# Side-chain recognition between a nanobody and a Corynebacterium protein

The target is a carrier domain-containing protein from Corynebacterium.

Target sequence: MELSQRLNLGDLGKLVDAPSTDTSTESEGTDAFSRLAALIERITGEKDGVHRESRLSDVDVSSLDRVELAIRIEDEFGARVTEQIYDEYDTVGQLAEYLEEHQ

Starting nanobody, numbered sequentially along the chain: EVQLVESGGGLVQAGGSLRLSCAASGFTPSTYVRTWYRQAPGKEREWVAAITSGGILWYADSVKGRFTISRDNSKNTVYLQMNSLKPEDTAVYYCNVKELYRHYGGENYWGQGTQVTVSS

A model of the two together, with the target as the first chain:
């Protein structure tokens, strides 16, 4: 039953080494930057392109991708992200620090 | 199946107002983004405004202060109030729903579009 539910979700990377539901468990051993980078990489489809000094504009996160990212961040961290937050925290590292403090 | 129907387009003089509607059926709300796009002749389709399932509003710079996105969940409908219209707002306006899957990805659904023409 659980397996067929996961298959019914269209194999959304969940079976591809995608323990997304496990982020809460792994988050205890994984820092905010790493968790945020993983979300960005899932949206862009690129691996290893996100660094602490990266700006969202530099890693191919379009304006509308930022809307989806904000939803995923809220789901992952419990932190509300608006356009103003993106403006204030210019790099992925800075945004990760914001998320760490506002969980 | 999800269906989106836009309405409210038409011809209006510059400085005027129009209100677009996008009614959705077959859509079971969970986590989503509802977005208005537009496409002028000879140009690429561009997003205009979005509202998330959490109620956060997002606008393109070109329409900030003039356009307002809103929703009525009882009718499963989103609206785009367009004020201070300019000839460059002339386009076919499309609504879109992206239903986000719990982990990653999602499904996009599009309406047929409604024409907005702003005359000088």
């Amino acid at each position: 039953m659980e397996l067929s539910q996961r298959l019914n979700l269209g194999d959304l990377g969940k079976l591809v080494d995608a323990p997304s539901t496990d982020t809460s468990t792994e988050s205890e051993g994984t820092d905010a930057f790493s968790r945020l980078a993983a979300l960005i990489e899932r949206i862009t489809g690129e691996k290893d392109g996100v660094h602490r000094e990266s700006r969202l504009s530099d890693v191919d996160v379009s304006s509308l991708d930022r809307v989806e990212l904000a939803i995923r961040i809220e789901d992952e961290f419990g932190a509300r992200v608006t356009e103003q937050i993106y403006d204030e925290y210019d790099t992925v590292g800075q945004l990760a620090e914001y998320l760490e403090e506002h969980q | 199946e999800v269906q989106l129907v836009e309405s409210g387009g038409g011809l209006v003089q510059a400085g005027g107002s129009l209100r677009l509607s996008c009614a959705a059926s077959g859509f079971t709300p969970s986590t989503y983004v509802r977005t208005w796009y537009r496409q002028a002749p000879g140009k690429e389709r561009e997003w205009v405004a979005a509202i998330t399932s959490g109620g956060i509003l997002w606008y393109a710079d070109s329409v900030k202060g003039r356009f307002t996105i809103s929703r009525d969940n009882s009718k499963n409908t989103v609206y785009l109030q367009m004020n201070s219209l300019k000839p460059e707002d002339t386009a076919v306006y499309y609504c879109n729903v992206k239903e986000l899957y719990r982990h990653y990805g999602g499904e996009n659904y599009w309406g047929q579009g409604t024409q907005v023409t702003v005359s000088s």

All structures and binding outcomes here are computed predictions, with no affinity measurements behind them.

## CDR2 and the target surface around Val67

The first mutant is p.Trp58Phe + p.Gly106Ser. Binder Trp58 rests against target Val67, Ala70, Thr82, Glu83 and Tyr86, while Gly106 has no lasting contact. The pair is predicted to be beneficial and becomes the template for further changes. Phe58 keeps all those partners except Thr82, and Ser106 stays free. Binder Thr31 now reaches target Ile71, and binder Ala50 reaches Val67, so the smaller ring may allow closer seating.

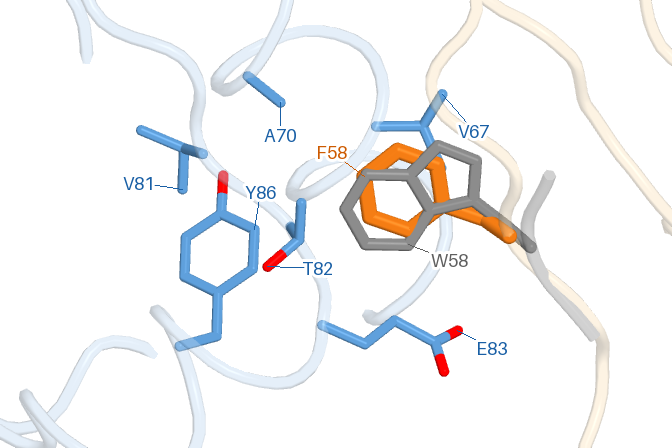
The p.Trp58Phe change near target Val67, Ala70, Glu83 and Tyr86, with the old side chain gray, the new one orange and target residues blue. Each close-up shows one of several predicted models, with close polar atoms joined by dashes; some don't hold up in repeat predictions, and the text doesn't count them.

In p.Ile56His + p.Lys98His + p.Gly105Asp, the original residues pack against target Arg80 and Thr82, form a salt bridge with Glu68, and make a backbone hydrogen bond to Arg72, respectively. This mutant is far less likely to bind, by the model. No reliable pose emerges, so the cause cannot be located.

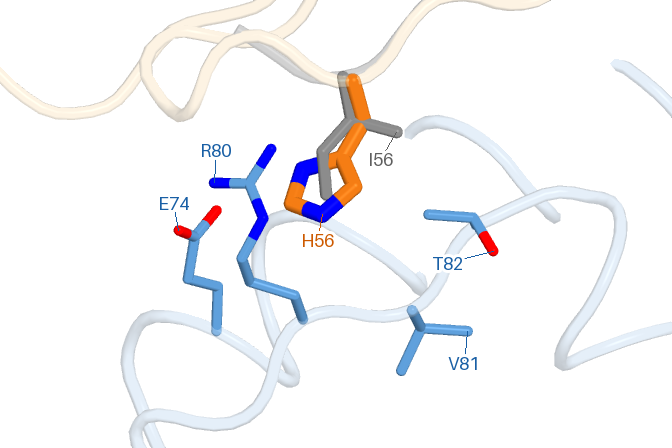
The p.Ile56His change, overlaid on the template's pose near target Glu74, Arg80 and Thr82.

Next comes p.Thr31Arg + p.Phe58Lys + p.Arg102Lys. Thr31 touches target Ile71, Phe58 covers the Val67 patch, and Arg102 grazes target Arg72 and Asp75. The changes are predicted to destabilize the complex greatly. In a shifted pose, Arg31 pairs with target Asp75 but approaches positive Arg72, and Lys102 is free. Lys58 pairs with target Glu83 but leaves Ala70 and Tyr86. The new salt bridges apparently cannot repay the lost packing.

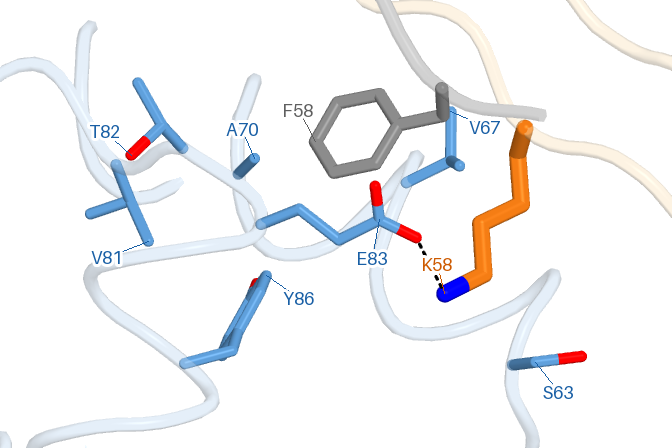
The p.Phe58Lys change near target Ser63, Val67, Glu83 and Tyr86.

## The target helix from Val67 to Arg72

The mutant p.Val33Ile + p.Arg102Pro alters a valine lying against target Val67 and the arginine at the interface's edge. It is predicted to be neutral, and the template stands. Ile33 extends to target Glu68 and Ile71, while Pro102 makes no steady contact. The wider packing brings no evident gain in this pairing.

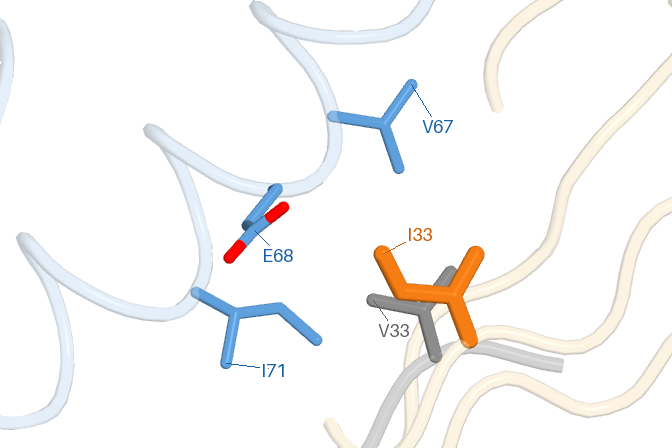
The p.Val33Ile change beside target Val67, Glu68 and Ile71.

With p.Tyr32Trp + p.Tyr59Trp + p.Leu100Phe, three side chains grow. Tyr32 brushes target Ile71, Tyr59 makes a backbone hydrogen bond to Glu83, and Leu100 sits against Glu68, Ile71 and Arg72. The prediction is deleterious. The pose moves: Trp32 is free, Trp59 merely packs against target Glu83, and Phe100 loses Arg72. Binder Trp47 loses its hydrogen bond to target Ser63, and binder Lys64 its salt bridge to Glu83. Added bulk may unseat the nanobody.

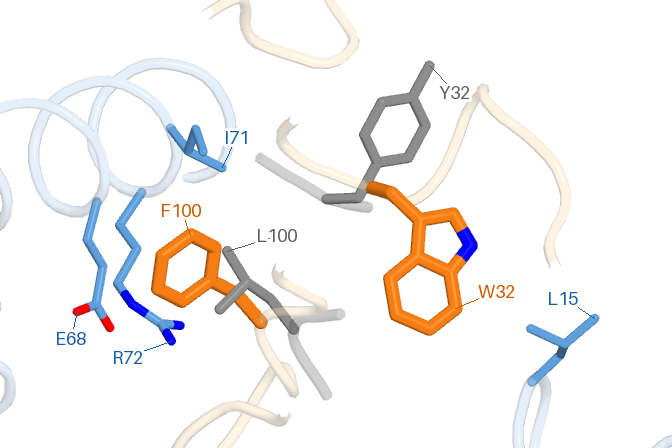
The p.Leu100Phe and p.Tyr32Trp changes near target Glu68, Ile71 and Arg72, with the old binder overlaid on the new pose.

Consider p.Pro29Leu + p.Val33Ile + p.Lys98Gln. Pro29 has no stable partner, Val33 touches target Val67, and Lys98 pairs with target Glu68. Together the changes are predicted to stabilize the complex, and all enter the template. Leu29 remains free, Ile33 again spans target Val67, Glu68 and Ile71, and Gln98 only skims Glu68. The salt bridge thus seems dispensable, perhaps because burying charges costs hydration, but no single change can be credited.

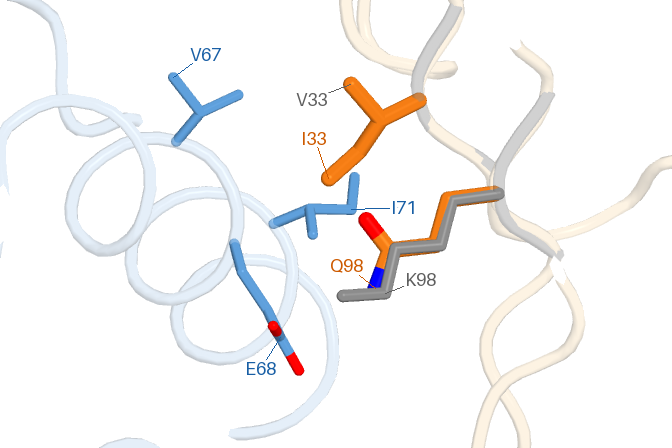
The p.Val33Ile and p.Lys98Gln changes beside target Val67, Glu68 and Ile71, with the old binder overlaid on the new pose.

In p.Phe58Tyr + p.Gly105Leu, the ring on the target's Val67 patch gains a hydroxyl, and the glycine bonded to target Arg72 gains a side chain. A strongly deleterious effect is predicted, and the model finds no dependable pose. The hydroxyl may be hard to bury, or the CDR3 backbone may need glycine's flexibility.

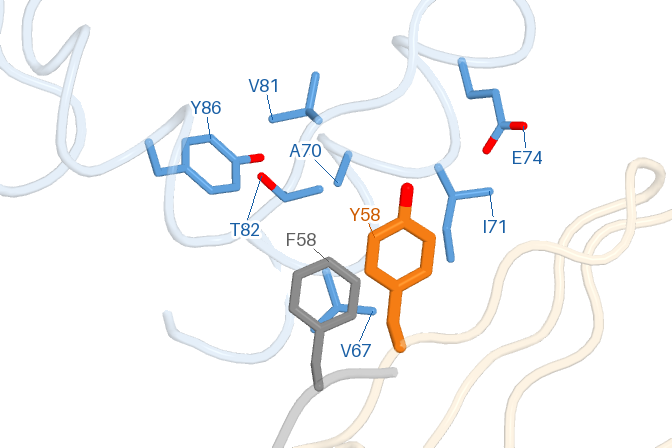
The p.Phe58Tyr change near target Val67, Ala70, Glu74 and Tyr86.

The pair p.Ile33Val + p.Gly55Lys shortens the residue spanning target Val67, Glu68 and Ile71 and replaces a glycine that just reaches Arg80. By the model, binding becomes less likely. Val33 loses target Glu68, and Lys55 stays at the fringe of Arg80. Reduced packing or a positive charge near arginine could be responsible.

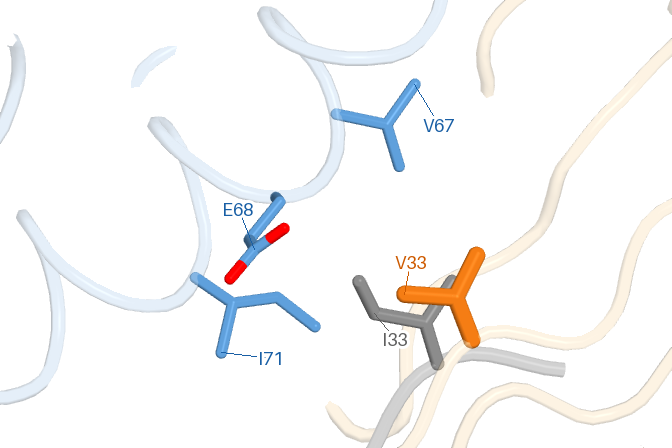
The p.Ile33Val change beside target Val67, Glu68 and Ile71.

## The Arg80 loop and the CDR3 contacts

The mutant p.Ile56Asp + p.Tyr101Glu replaces the isoleucine against target Arg80 and Thr82 and a tyrosine whose backbone bonds to Arg72. It is predicted to be highly deleterious. Asp56 forms a salt bridge with target Arg80 but lies near negative Glu74. Glu101 retains its backbone bond, yet binder Gly54 and Gly105 lose theirs to target Arg80 and Arg72. Charge seems a poor substitute for nonpolar packing here.

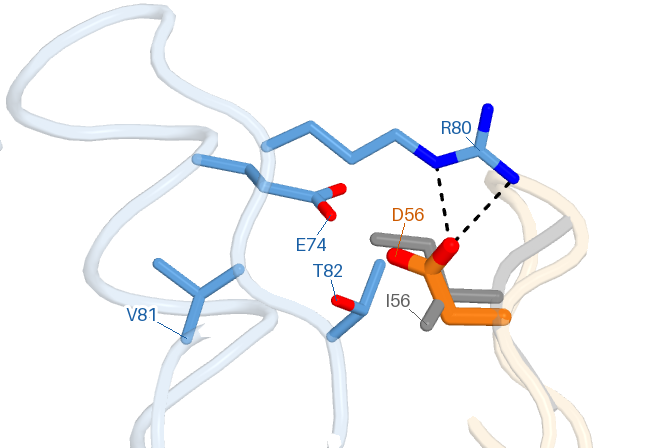
The p.Ile56Asp change near target Glu74, Arg80 and Thr82.

For p.Ser53Leu + p.Tyr104Phe, the serine grazes target Ile71, while the tyrosine contacts Leu39, Arg42 and Arg72, with a backbone bond to the last. The model predicts destabilization. In an altered pose, Leu53 meets target Gly13, and Phe104 adds Ile43 but loses the bond. Binder Thr31, Ile33 and Leu100 each lose packing on the central helix, which probably outweighs the peripheral gains.

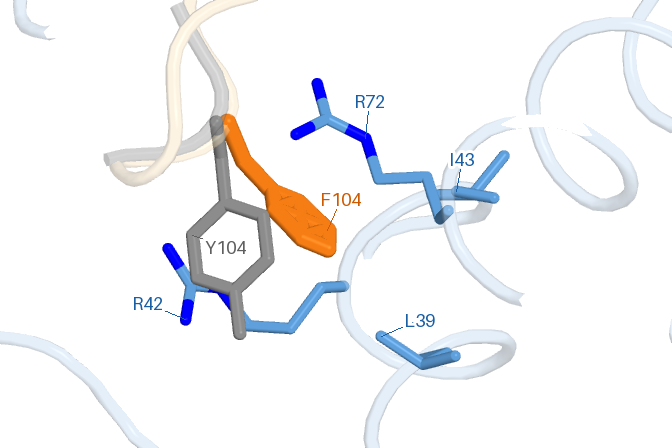
The p.Tyr104Phe change near target Leu39, Arg42, Ile43 and Arg72, with the old binder overlaid on the new pose.

Both changes in p.Gly54Gln + p.Ile56Ser face target Arg80, which Gly54 holds by a backbone hydrogen bond and Ile56 by packing. Binding is much less likely, by the model, and no trustworthy pose results. Possibly the CDR2 turn loses both its shape and its nonpolar support.

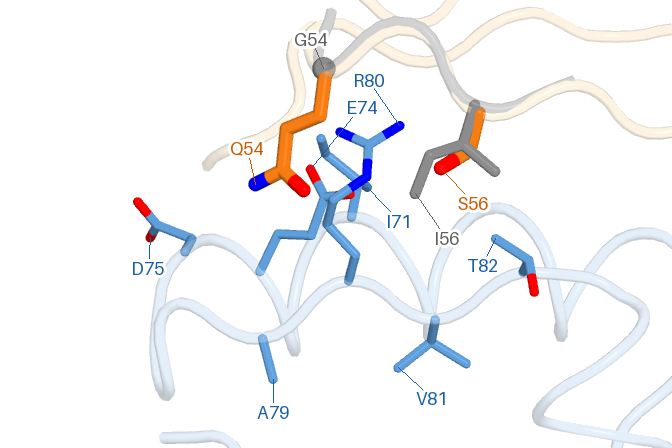
The p.Ile56Ser and p.Gly54Gln changes, overlaid on the template's pose near target Glu74, Arg80 and Thr82.

The mutant p.Phe58Trp + p.His103Tyr restores the original ring on the target's Val67 patch and replaces a histidine with no steady partner. It is predicted to destabilize the complex severely. Trp58 adds target Val81 and Thr82, and Tyr103 brushes Arg42 and Arg72, but binder Ala50 loses Val67. As in the starting design, tryptophan may prop the surfaces apart, though Tyr103 could share the blame.

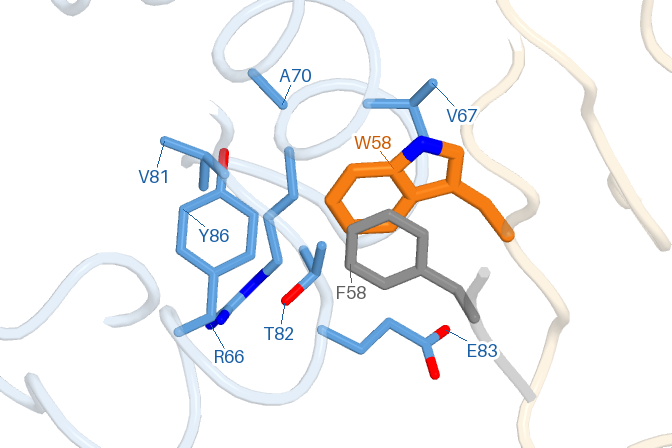
The p.Phe58Trp change near target Val67, Ala70, Val81, Thr82 and Tyr86.

With p.Phe58Ile + p.Gly105Asn, the same phenylalanine changes alongside the glycine bonded to target Arg72. The predicted effect is sharply deleterious. The binder shifts, Ile58 retains only target Val67, and Asn105 loses its hold. Binder Thr31, Ile33 and Trp47 also lose interactions. A branched chain probably cannot cover the patch as a flat ring does.

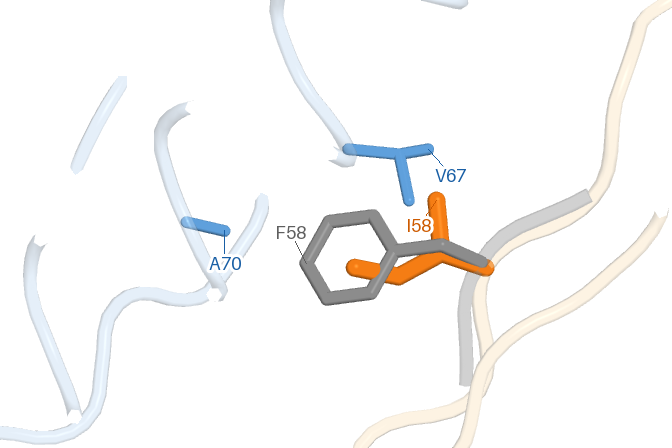
The p.Phe58Ile change near target Val67 and Ala70, with the old binder overlaid on the new pose.

In p.Gly54Arg + p.Tyr101Leu, the original residues make backbone hydrogen bonds to target Arg80 and Arg72, respectively. The model rates this mutant far less likely to bind. Leu101 preserves its bond, while Arg54 trades its own for a salt bridge with target Glu74. That exchange may be unfavorable, although the contacts do not readily explain so large a drop.

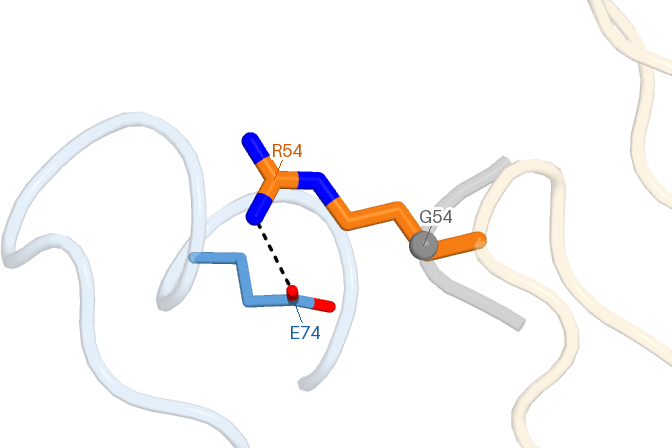
The p.Gly54Arg change beside target Glu74.

The combination p.Ser53Thr + p.Gly54Asn + p.Leu100Gly alters the light contact with target Ile71, the backbone bond to Arg80, and the leucine on the central helix. Major destabilization is predicted. Asn54 keeps the bond and touches target Glu74, but Thr53 and Gly100 have no lasting partners, and binder Thr31 and Ile33 lose packing. Removing leucine plausibly leaves a gap.

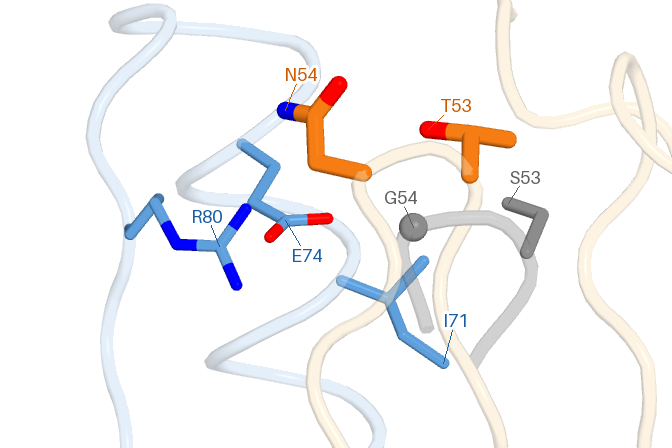
The p.Gly54Asn and p.Ser53Thr changes near target Ile71, Glu74 and Arg80.

## The rim near Asp75 and Arg80

In p.Thr31Ile + p.Arg102Pro, the threonine lies against target Ile71 and the arginine now has no steady contact. The mutant is predicted to be beneficial and becomes the template. Ile31 packs against target Asp75, Pro102 grazes Arg72, and binder Gln98 gains a hydrogen bond to target Glu68. Proline may stiffen CDR3, but it was part of a neutral pair earlier, so Ile31 or the surrounding changes may matter.

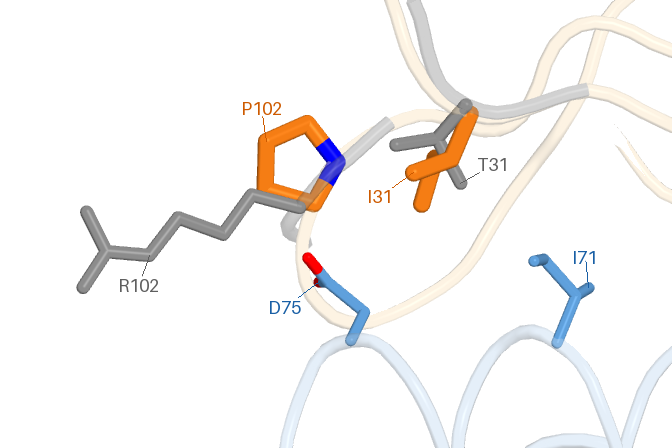
The p.Thr31Ile and p.Arg102Pro changes near target Ile71 and Asp75.

The pair p.Ile56Leu + p.Leu57Asn replaces an isoleucine now contacting target Arg80, Val81 and Thr82 and a leucine skimming Glu83. The prediction is neutral, and neither change is kept. Leu56 packs only against target Arg80, and Asn57 remains peripheral. A similarly sized nonpolar residue seems sufficient at position 56.

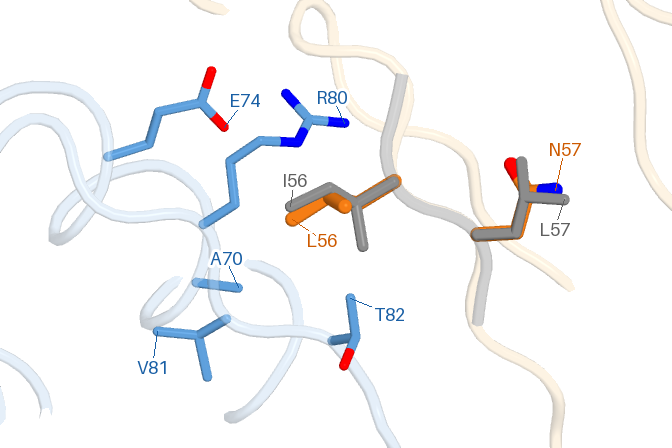
The p.Ile56Leu and p.Leu57Asn changes near target Arg80, Val81 and Thr82.

## The interface as a whole

The best design carries p.Pro29Leu + p.Thr31Ile + p.Val33Ile + p.Trp58Phe + p.Lys98Gln + p.Arg102Pro + p.Gly106Ser. Its modelled interface is confident, and it is far more likely to bind than the starting nanobody, by the model.

Final sequence: EVQLVESGGGLVQAGGSLRLSCAASGFTLSIYIRTWYRQAPGKEREWVAAITSGGILFYADSVKGRFTISRDNSKNTVYLQMNSLKPEDTAVYYCNVQELYPHYGSENYWGQGTQVTVSS

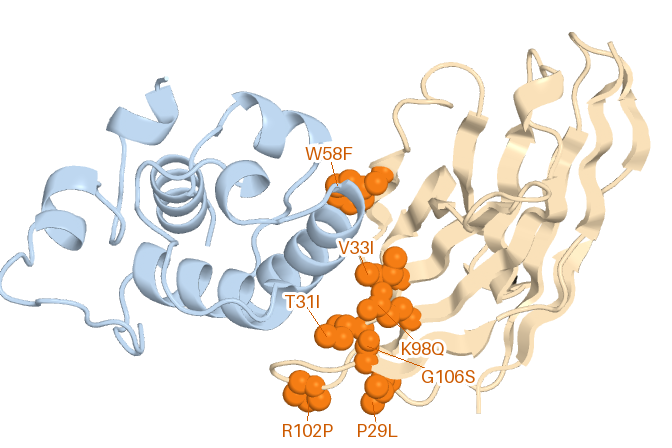
The final complex, with the target pale blue, the binder pale orange and side chains that differ from the start as orange spheres.

The predictions favor closely fitted nonpolar side chains: binder Phe58 over target Val67, Ala70 and Tyr86, Ile33 and Leu100 along the central helix, Ile31 by Asp75, and isoleucine or leucine at position 56 against Arg80. Uncharged binder Gln98 suits target Glu68. In the framework, Trp47 holds target Ser63 and Leu64, while Lys64 pairs with target Glu83.

They also favor keeping binder Gly54, Tyr101 and Gly105, with their backbone bonds to target Arg80 and Arg72, along with Tyr59 and Tyr104. Because changes came in groups, these preferences are inferences. What the predictions discourage is adding side chains to those glycines, resizing residues 58 and 100, and giving up packing for new salt bridges.